Design review of a minibinder against a BolA family transcriptional regulator

Target, a BolA family regulator from Pseudomonadota: MQIERIRQLIEQALPESVQDINGDGSHFEAIIVSELFAGKSAVRRHQLVYSALGDSMGKEIHALSMQTLTPGEWERQRELRVLVTKGGSTGG

Starting binder, 67 residues: SDEIRRLFASLPDEVKEHFRRNGIFEIIERSNIDEENLEHFLSLAIEADNPEDIEAVVELIREFASR

Computed backbone of the complex, before any changes:
């Protein structure tokens, strides 16, 4: 419902980019992966996503925390995540 | 609560100076900016390694504080 709308808004600007999205109805967390992030800093990538969400930020979405990754960055993070899950948590 | 204070303490000195010059600390204090959004913006500022990105974080804070 709200998560599907957020996905649709983001994917209109960044096709097939939402890898994961969770939330409690007002505060949301997302992993967004797109080749369009290549060459952009984290701040610039966040600006793209906030722009795609438009007025929904501040109405339906009170807070959105996100990782904005290229496909290569996502692959590397997934490999590290596999190593961490056998131990439970990252040491820091 | 204390997470925001820890994030402020973690800001590089250059970012703190930039925030001070732009009145960001006062803007945050006067605003109803959501703490989770603010934590996220501060994390971006900690990772910023150039003046343009620091300026972009300042713009985000101003925009969300004005809502």
């Amino acid at each position: 419902m709200q998560i599907e709308r957020i996905r649709q808004l983001i994917e209109q600007a960044l096709p097939e980019s939402v890898q994961d999205i969770n939330g409690d109805g007002s505060h949301f967390e997302a992993i967004i992966v797109s080749e369009l992030f290549a060459g952009k800093s984290a701040v610039r990538r966040h600006q793209l996503v906030y722009s795609a969400l438009g007025d929904s930020m501040g109405k339906e979405i009170h807070a959105l925390s996100m990782q904005t990754l290229t496909p290569g960055e996502w692959e590397r993070q997934r490999e590290l995540r596999v190593l961490v899950t056998k131990g439970g948590s990252t040491g820091g | 609560s204390d997470e925001i204070r820890r994030l402020f303490a973690s800001l590089p000195d250059e970012v703190k100076e930039h925030f001070r010059r732009n009145g960001i600390f006062e803007i945050i204090e006067r605003s109803n900016i959501d703490e989770e959004n603010l934590e996220h913006f501060l994390s971006l500022a900690i990772e910023a390694d150039n003046p343009e990105d620091i300026e972009a974080v300042v713009e985000l804070i101003r925009e969300f504080a004005s809502r």

The site combined a helical face of the target, including Ala42, Val43, His46 and Tyr50, with strand residues His27, Ala63, Leu64 and Ser65. The binder met the strands with its fourth helix and the preceding loop, and covered the helical face with its fourth and fifth helices. Nothing was assayed, and all structures and effects on binding were computed.

The first mutant, His40Thr with Asp53Gly, was predicted to bind more weakly than the starting baseline. Binder His40 had hydrogen-bonded to target His46 and the Met66 backbone, and binder Asp53 to target Ser41. The shorter replacements may have lost these bonds, but the mutant could not be placed reliably.

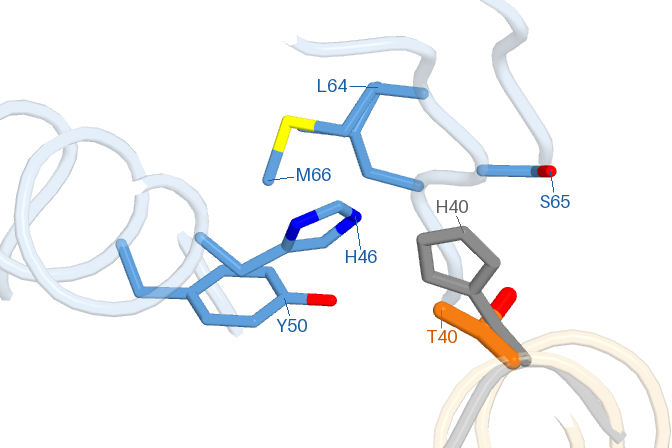
His40Thr laid onto the baseline pose near target His46, Ser65 and Met66, with the old side chain gray, the new one orange and target residues blue. Dashes in these pictures mark polar contacts in a single prediction; the description keeps to bonds found in a majority of the models.

The Glu36Tyr form was modelled to grip the target about as tightly as the baseline and was not kept. Binder Glu36 had sat near the like charge of target Glu29, whereas tyrosine lay against target His27, Ala63 and Ser65. The contacts did not explain why this brought no gain.

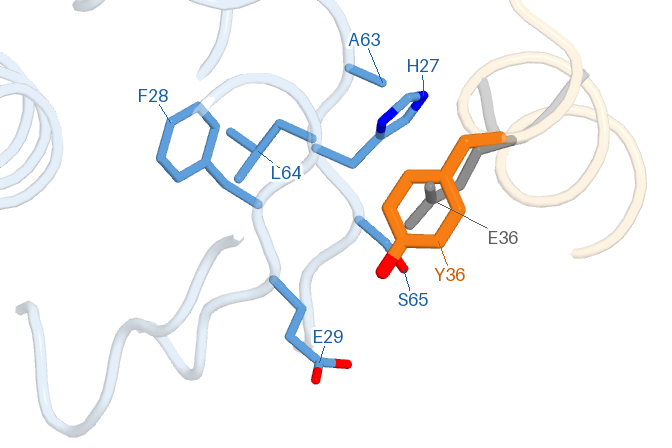
Glu36Tyr beside target His27, Glu29, Ala63 and Ser65.

The mutant carrying Asp34Arg, Glu59Arg and Leu60His performed far worse than the baseline in prediction. Binder Asp34 had hydrogen-bonded to target His27, Leu60 had rested on target Tyr50, and Glu59 had grazed target Gln47. No dependable pose emerged, and the charge reversals could not be separated from the loss of leucine.

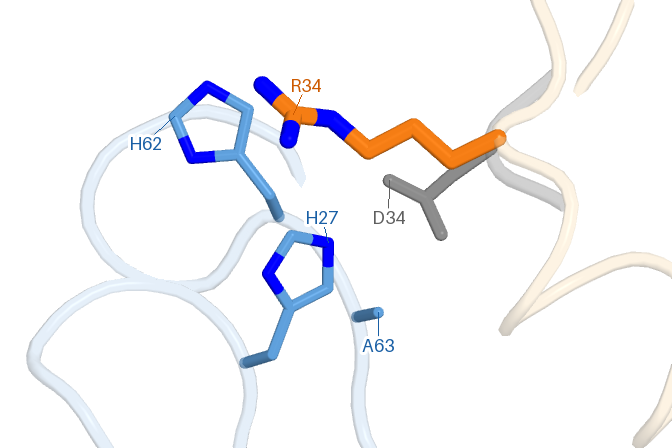
Asp34Arg laid onto the baseline pose near target His27, His62 and Ala63.

With Glu36His and Phe41Tyr, predicted binding was impaired. One mutation removed the acid near target Glu29, and the other added a hydroxyl to a ring that had leaned on target Tyr50. Without a reliable structure, the cause stayed unclear.

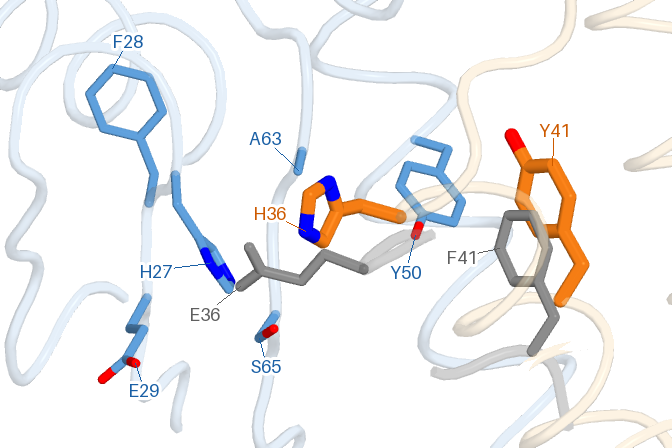
Glu36His and Phe41Tyr with target His27, Glu29 and Tyr50.

For His40Asn, the computed strength of binding grew greatly, and this mutant became the baseline. Asparagine kept a hydrogen bond to target His46 and added one to Tyr50, giving up histidine's packing and its bond to the target's Met66 backbone. A compact amide, able to donate and accept hydrogen bonds, probably fitted between the target's helix and strand better than a ring.

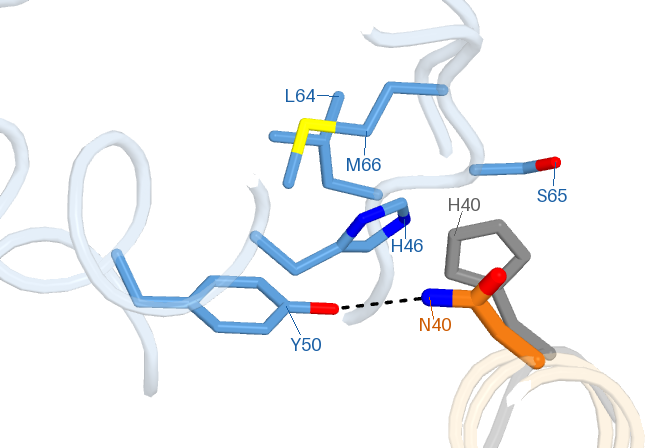
His40Asn among target His46, Tyr50, Ser65 and Met66.

The form with Asp53Phe, Val57Trp and Leu60Tyr was predicted to hold the target far less tightly. In the baseline's fifth helix, Asp53 had bonded to target Ser41 and formed a salt bridge with target Arg44, while Val57 met target Val43 and Leu60 met target Gln47 and Tyr50. The aromatics may have crowded this face, though their placement was uncertain.

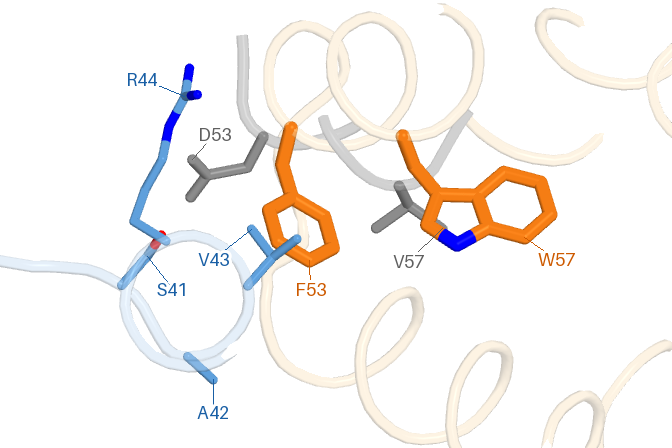
Asp53Phe and Val57Trp laid onto the baseline pose near target Ser41, Val43 and Arg44.

Against the target, the Phe8Lys and Glu36Gln mutant was predicted to outperform the baseline, and both mutations were kept. Binder position 8 made no lasting target contact in either form. Where Glu36 had touched only target His27, glutamine also reached target Ala63 and hydrogen-bonded to Ser65 and the Phe28 backbone. A neutral amide plausibly suited the neighbourhood of target Glu29, but it was not tested alone.

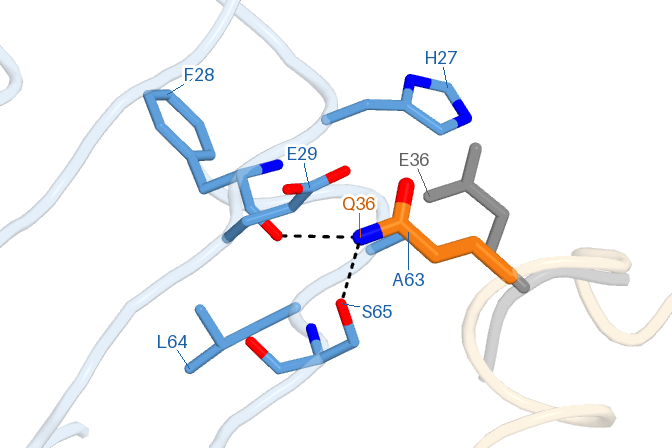
Glu36Gln beside target His27, Phe28, Glu29 and Ser65.

With Leu38Ile and Glu47Arg, modelled binding improved, and the pair joined the baseline. Binder position 38 stayed off the interface, and position 47 only brushed target Ala42 before and after. Elsewhere, binder Asn40 traded its bond to target His46 for bonds to Ser65 and the Leu64 backbone, while binder Gln36 lost its hydrogen bonds. Any benefit seemed indirect.

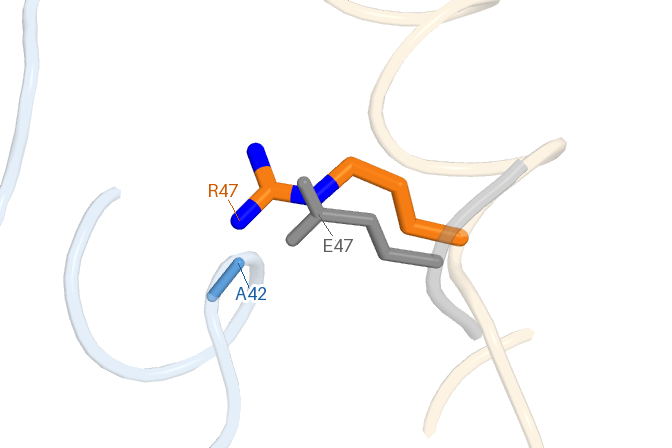
Glu47Arg near target Ala42.

For Leu44Trp with Glu52Gln, predicted binding strength shrank sharply. Binder Leu44 had nestled against target Ala42, Val43 and His46, and tryptophan exchanged Ala42 for Tyr50. Binder Asn37 and Asn40 lost their bonds to the target's Leu64 backbone, and Asn40 its bond to target Ser65, suggesting that the large ring displaced the fourth helix. Binder position 52 lost only a faint contact with target Arg44.

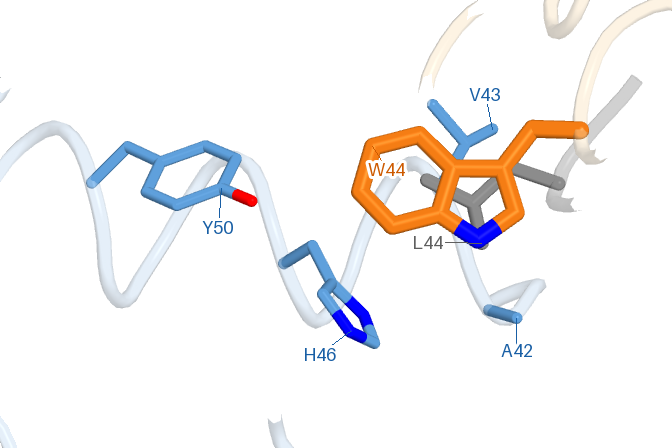
Leu44Trp against target Ala42, Val43, His46 and Tyr50.

The Phe41Leu and Ala56Gly form was expected to grip about as tightly as the baseline, which stayed in place. Leucine lost the ring's contact with target Tyr50, and glycine scarcely reached target Val43, where alanine had packed. Binder Arg67 also lost a bond to the target's Met57 backbone, but a regained salt bridge from binder Asp53 to target Arg44 may have compensated.

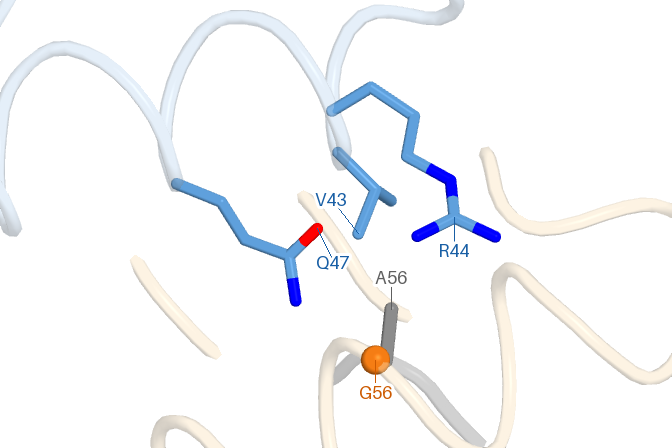
Ala56Gly near target Val43, Arg44 and Gln47.

The Asn40Tyr and Asp53Val mutant fared far worse than the baseline in the model and had no trustworthy pose. It removed both the amide that bonded to target Leu64 and Ser65 and the carboxylate that bonded to target Ser41. Either loss could have mattered.

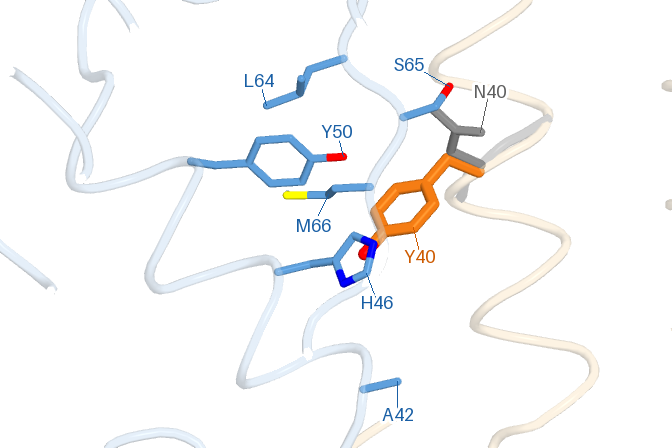
Asn40Tyr laid onto the baseline pose among target His46, Tyr50, Leu64 and Ser65.

With Asn37Leu, Ser43Glu and Glu59Asp, computed binding improved, and all three were carried forward. Binder Asn37 had hydrogen-bonded to the target backbone at His62 and Leu64, whereas leucine lay against target Met57 and Ala63. Binder position 43 stayed clear of the target, Asp59 lacked glutamate's bond to target Gln47, and binder Phe64 gained contact with target Gly58. Nonpolar packing may have outweighed the lost bonds, although no mutation was isolated.

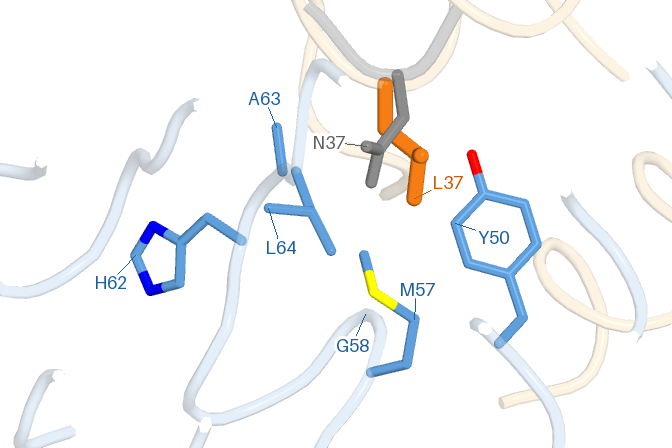
Asn37Leu among target Met57, His62, Ala63 and Leu64.

For Glu52Met, predicted binding strength held about level, and the baseline was retained. Both side chains merely skimmed target Arg44, so the charge at this position appeared to matter little.

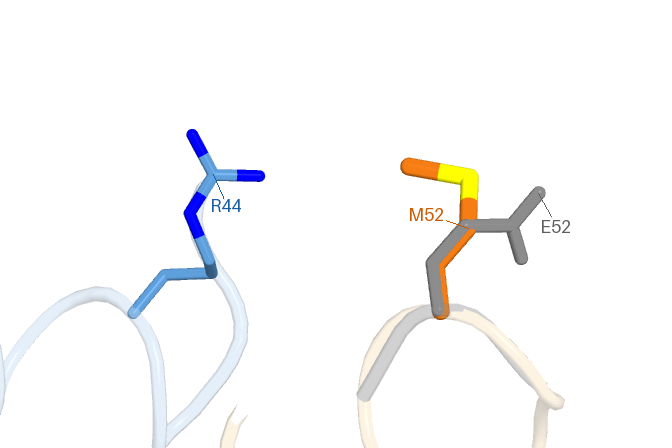
Glu52Met near target Arg44.

The Asp34Met form was modelled to grip far less tightly. Aspartate, in the binder's loop, had hydrogen-bonded to target His27 and touched His62, and methionine kept only the His62 contact. Binder Leu37 also left target Ala63 for Tyr50, and binder Asn40 lost hold of target Ser65. The short carboxylate therefore seemed to secure this end of the binder against the strands.

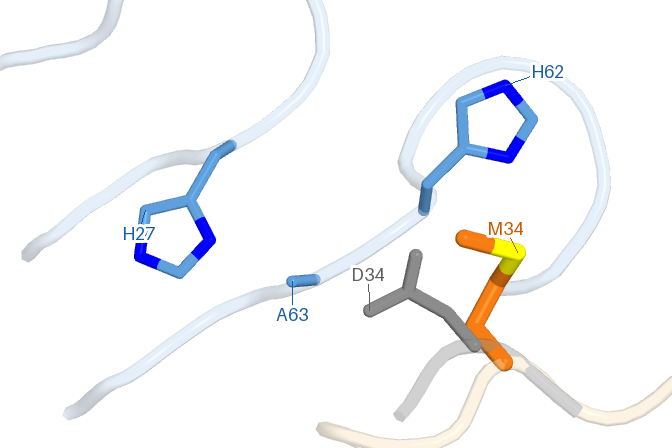
Asp34Met beside target His27, His62 and Ala63.

The Glu14Arg and Phe41Leu mutant was predicted to perform on par with the baseline and was not adopted. Binder position 14 had no stable target contact, and Leu41 hardly reached target Tyr50. Binder Arg67 gained contact with target Lys59, while binder Ala56 and Leu60 slipped off target Val43 and Gln47, respectively. The ring at binder position 41 again looked dispensable.

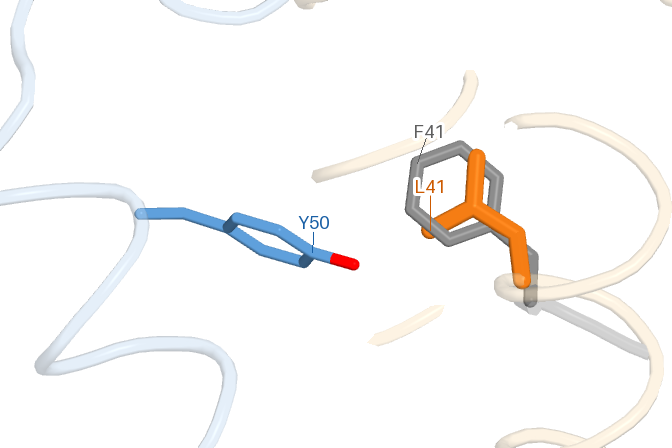
Phe41Leu beside target Tyr50.

With Asp34Pro, Ala56Leu and Val57Phe, predicted binding was severely impaired, and no clear pose was found. Proline could not replace aspartate's hydrogen bond to target His27, and the other mutations enlarged small side chains already touching target Val43. The lost bond, crowding or both may have been responsible.

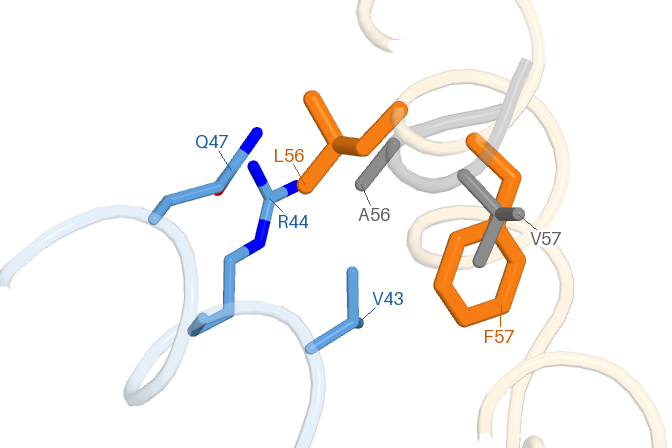
Ala56Leu and Val57Phe laid onto the baseline pose near target Val43, Arg44 and Gln47.

For Glu52Asp, the computed strength of binding stayed much the same, and the mutation was not kept. The shorter acid, like glutamate, made only glancing contact with target Arg44, consistent with a position on the rim of the interface.

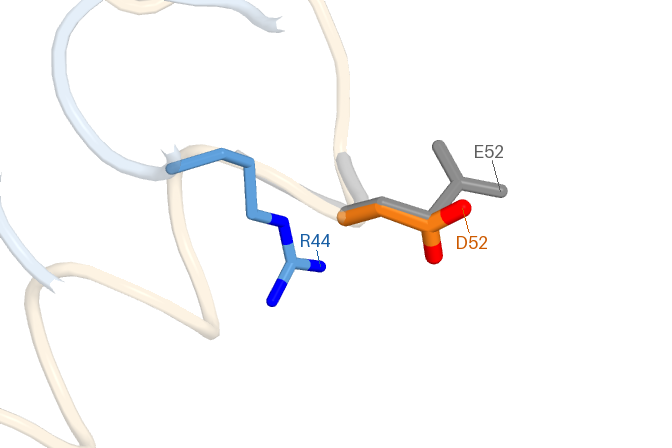
Glu52Asp near target Arg44.

The Asn40Phe form was predicted to hold the target far less tightly and could not be positioned with confidence. A phenyl ring could not make asparagine's hydrogen bonds to target Ser65 and the Leu64 backbone, and it probably needed more room than the site offered. As a lone mutation, it tied the loss to binder position 40.

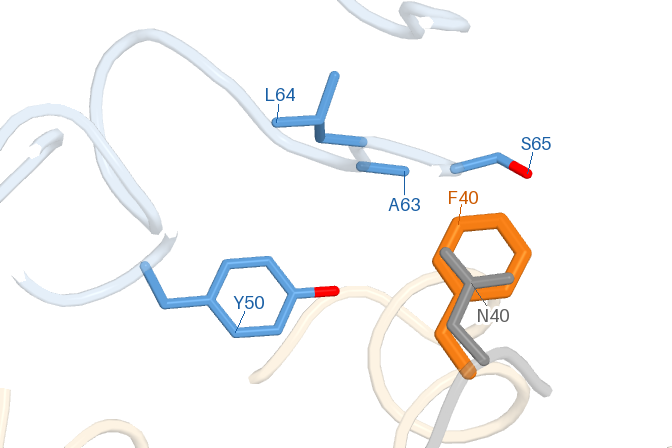
Asn40Phe among target Tyr50, Ala63, Leu64 and Ser65.

The best design carried Phe8Lys, Glu36Gln, Asn37Leu, Leu38Ile, His40Asn, Ser43Glu, Glu47Arg and Glu59Asp. It was predicted to bind far better than the starting binder, through a confidently modelled interface.

Final binder: SDEIRRLKASLPDEVKEHFRRNGIFEIIERSNIDEQLIENFLELAIRADNPEDIEAVVDLIREFASR

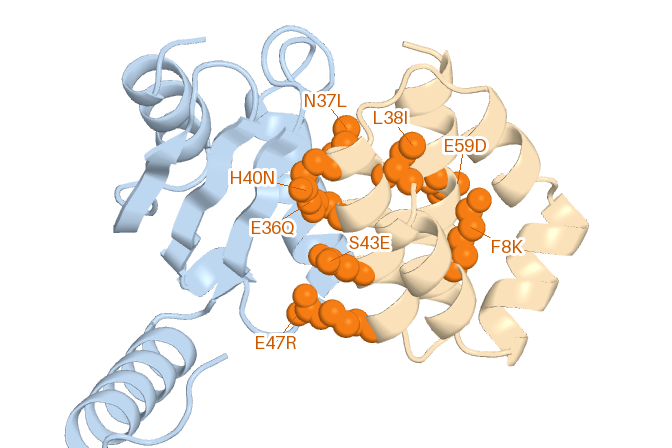
The final complex, with the target pale blue, the binder pale orange and side chains that differ from the start as orange spheres.

Along the target's strands, the predictions favored short polar side chains on the binder: Asp34 to bond with target His27, and Asn40 to bond with target Ser65 and the Leu64 backbone. These had the firmest support, coming from single mutations. Beside them, combined mutants favored a neutral Gln36 against target His27 and Ala63, and a nonpolar Leu37 against target Met57 and Ala63.

On the helical face, the favored binder kept modest nonpolar residues, Leu44, Ala56 and Val57, around target Val43, with binder Asp53 bonded to target Ser41. Binder Leu60 and Phe64 covered target Tyr50, and binder Arg67 bonded to the target backbone at Gly54 and Met57, though positions 64 and 67 were never varied. Binder position 52 tolerated change, and position 41 accepted leucine. The predictions argued against rings at binder position 40, against replacing Asp34 and, on evidence from combined mutations only, against removing Asp53 or adding bulk around target Val43.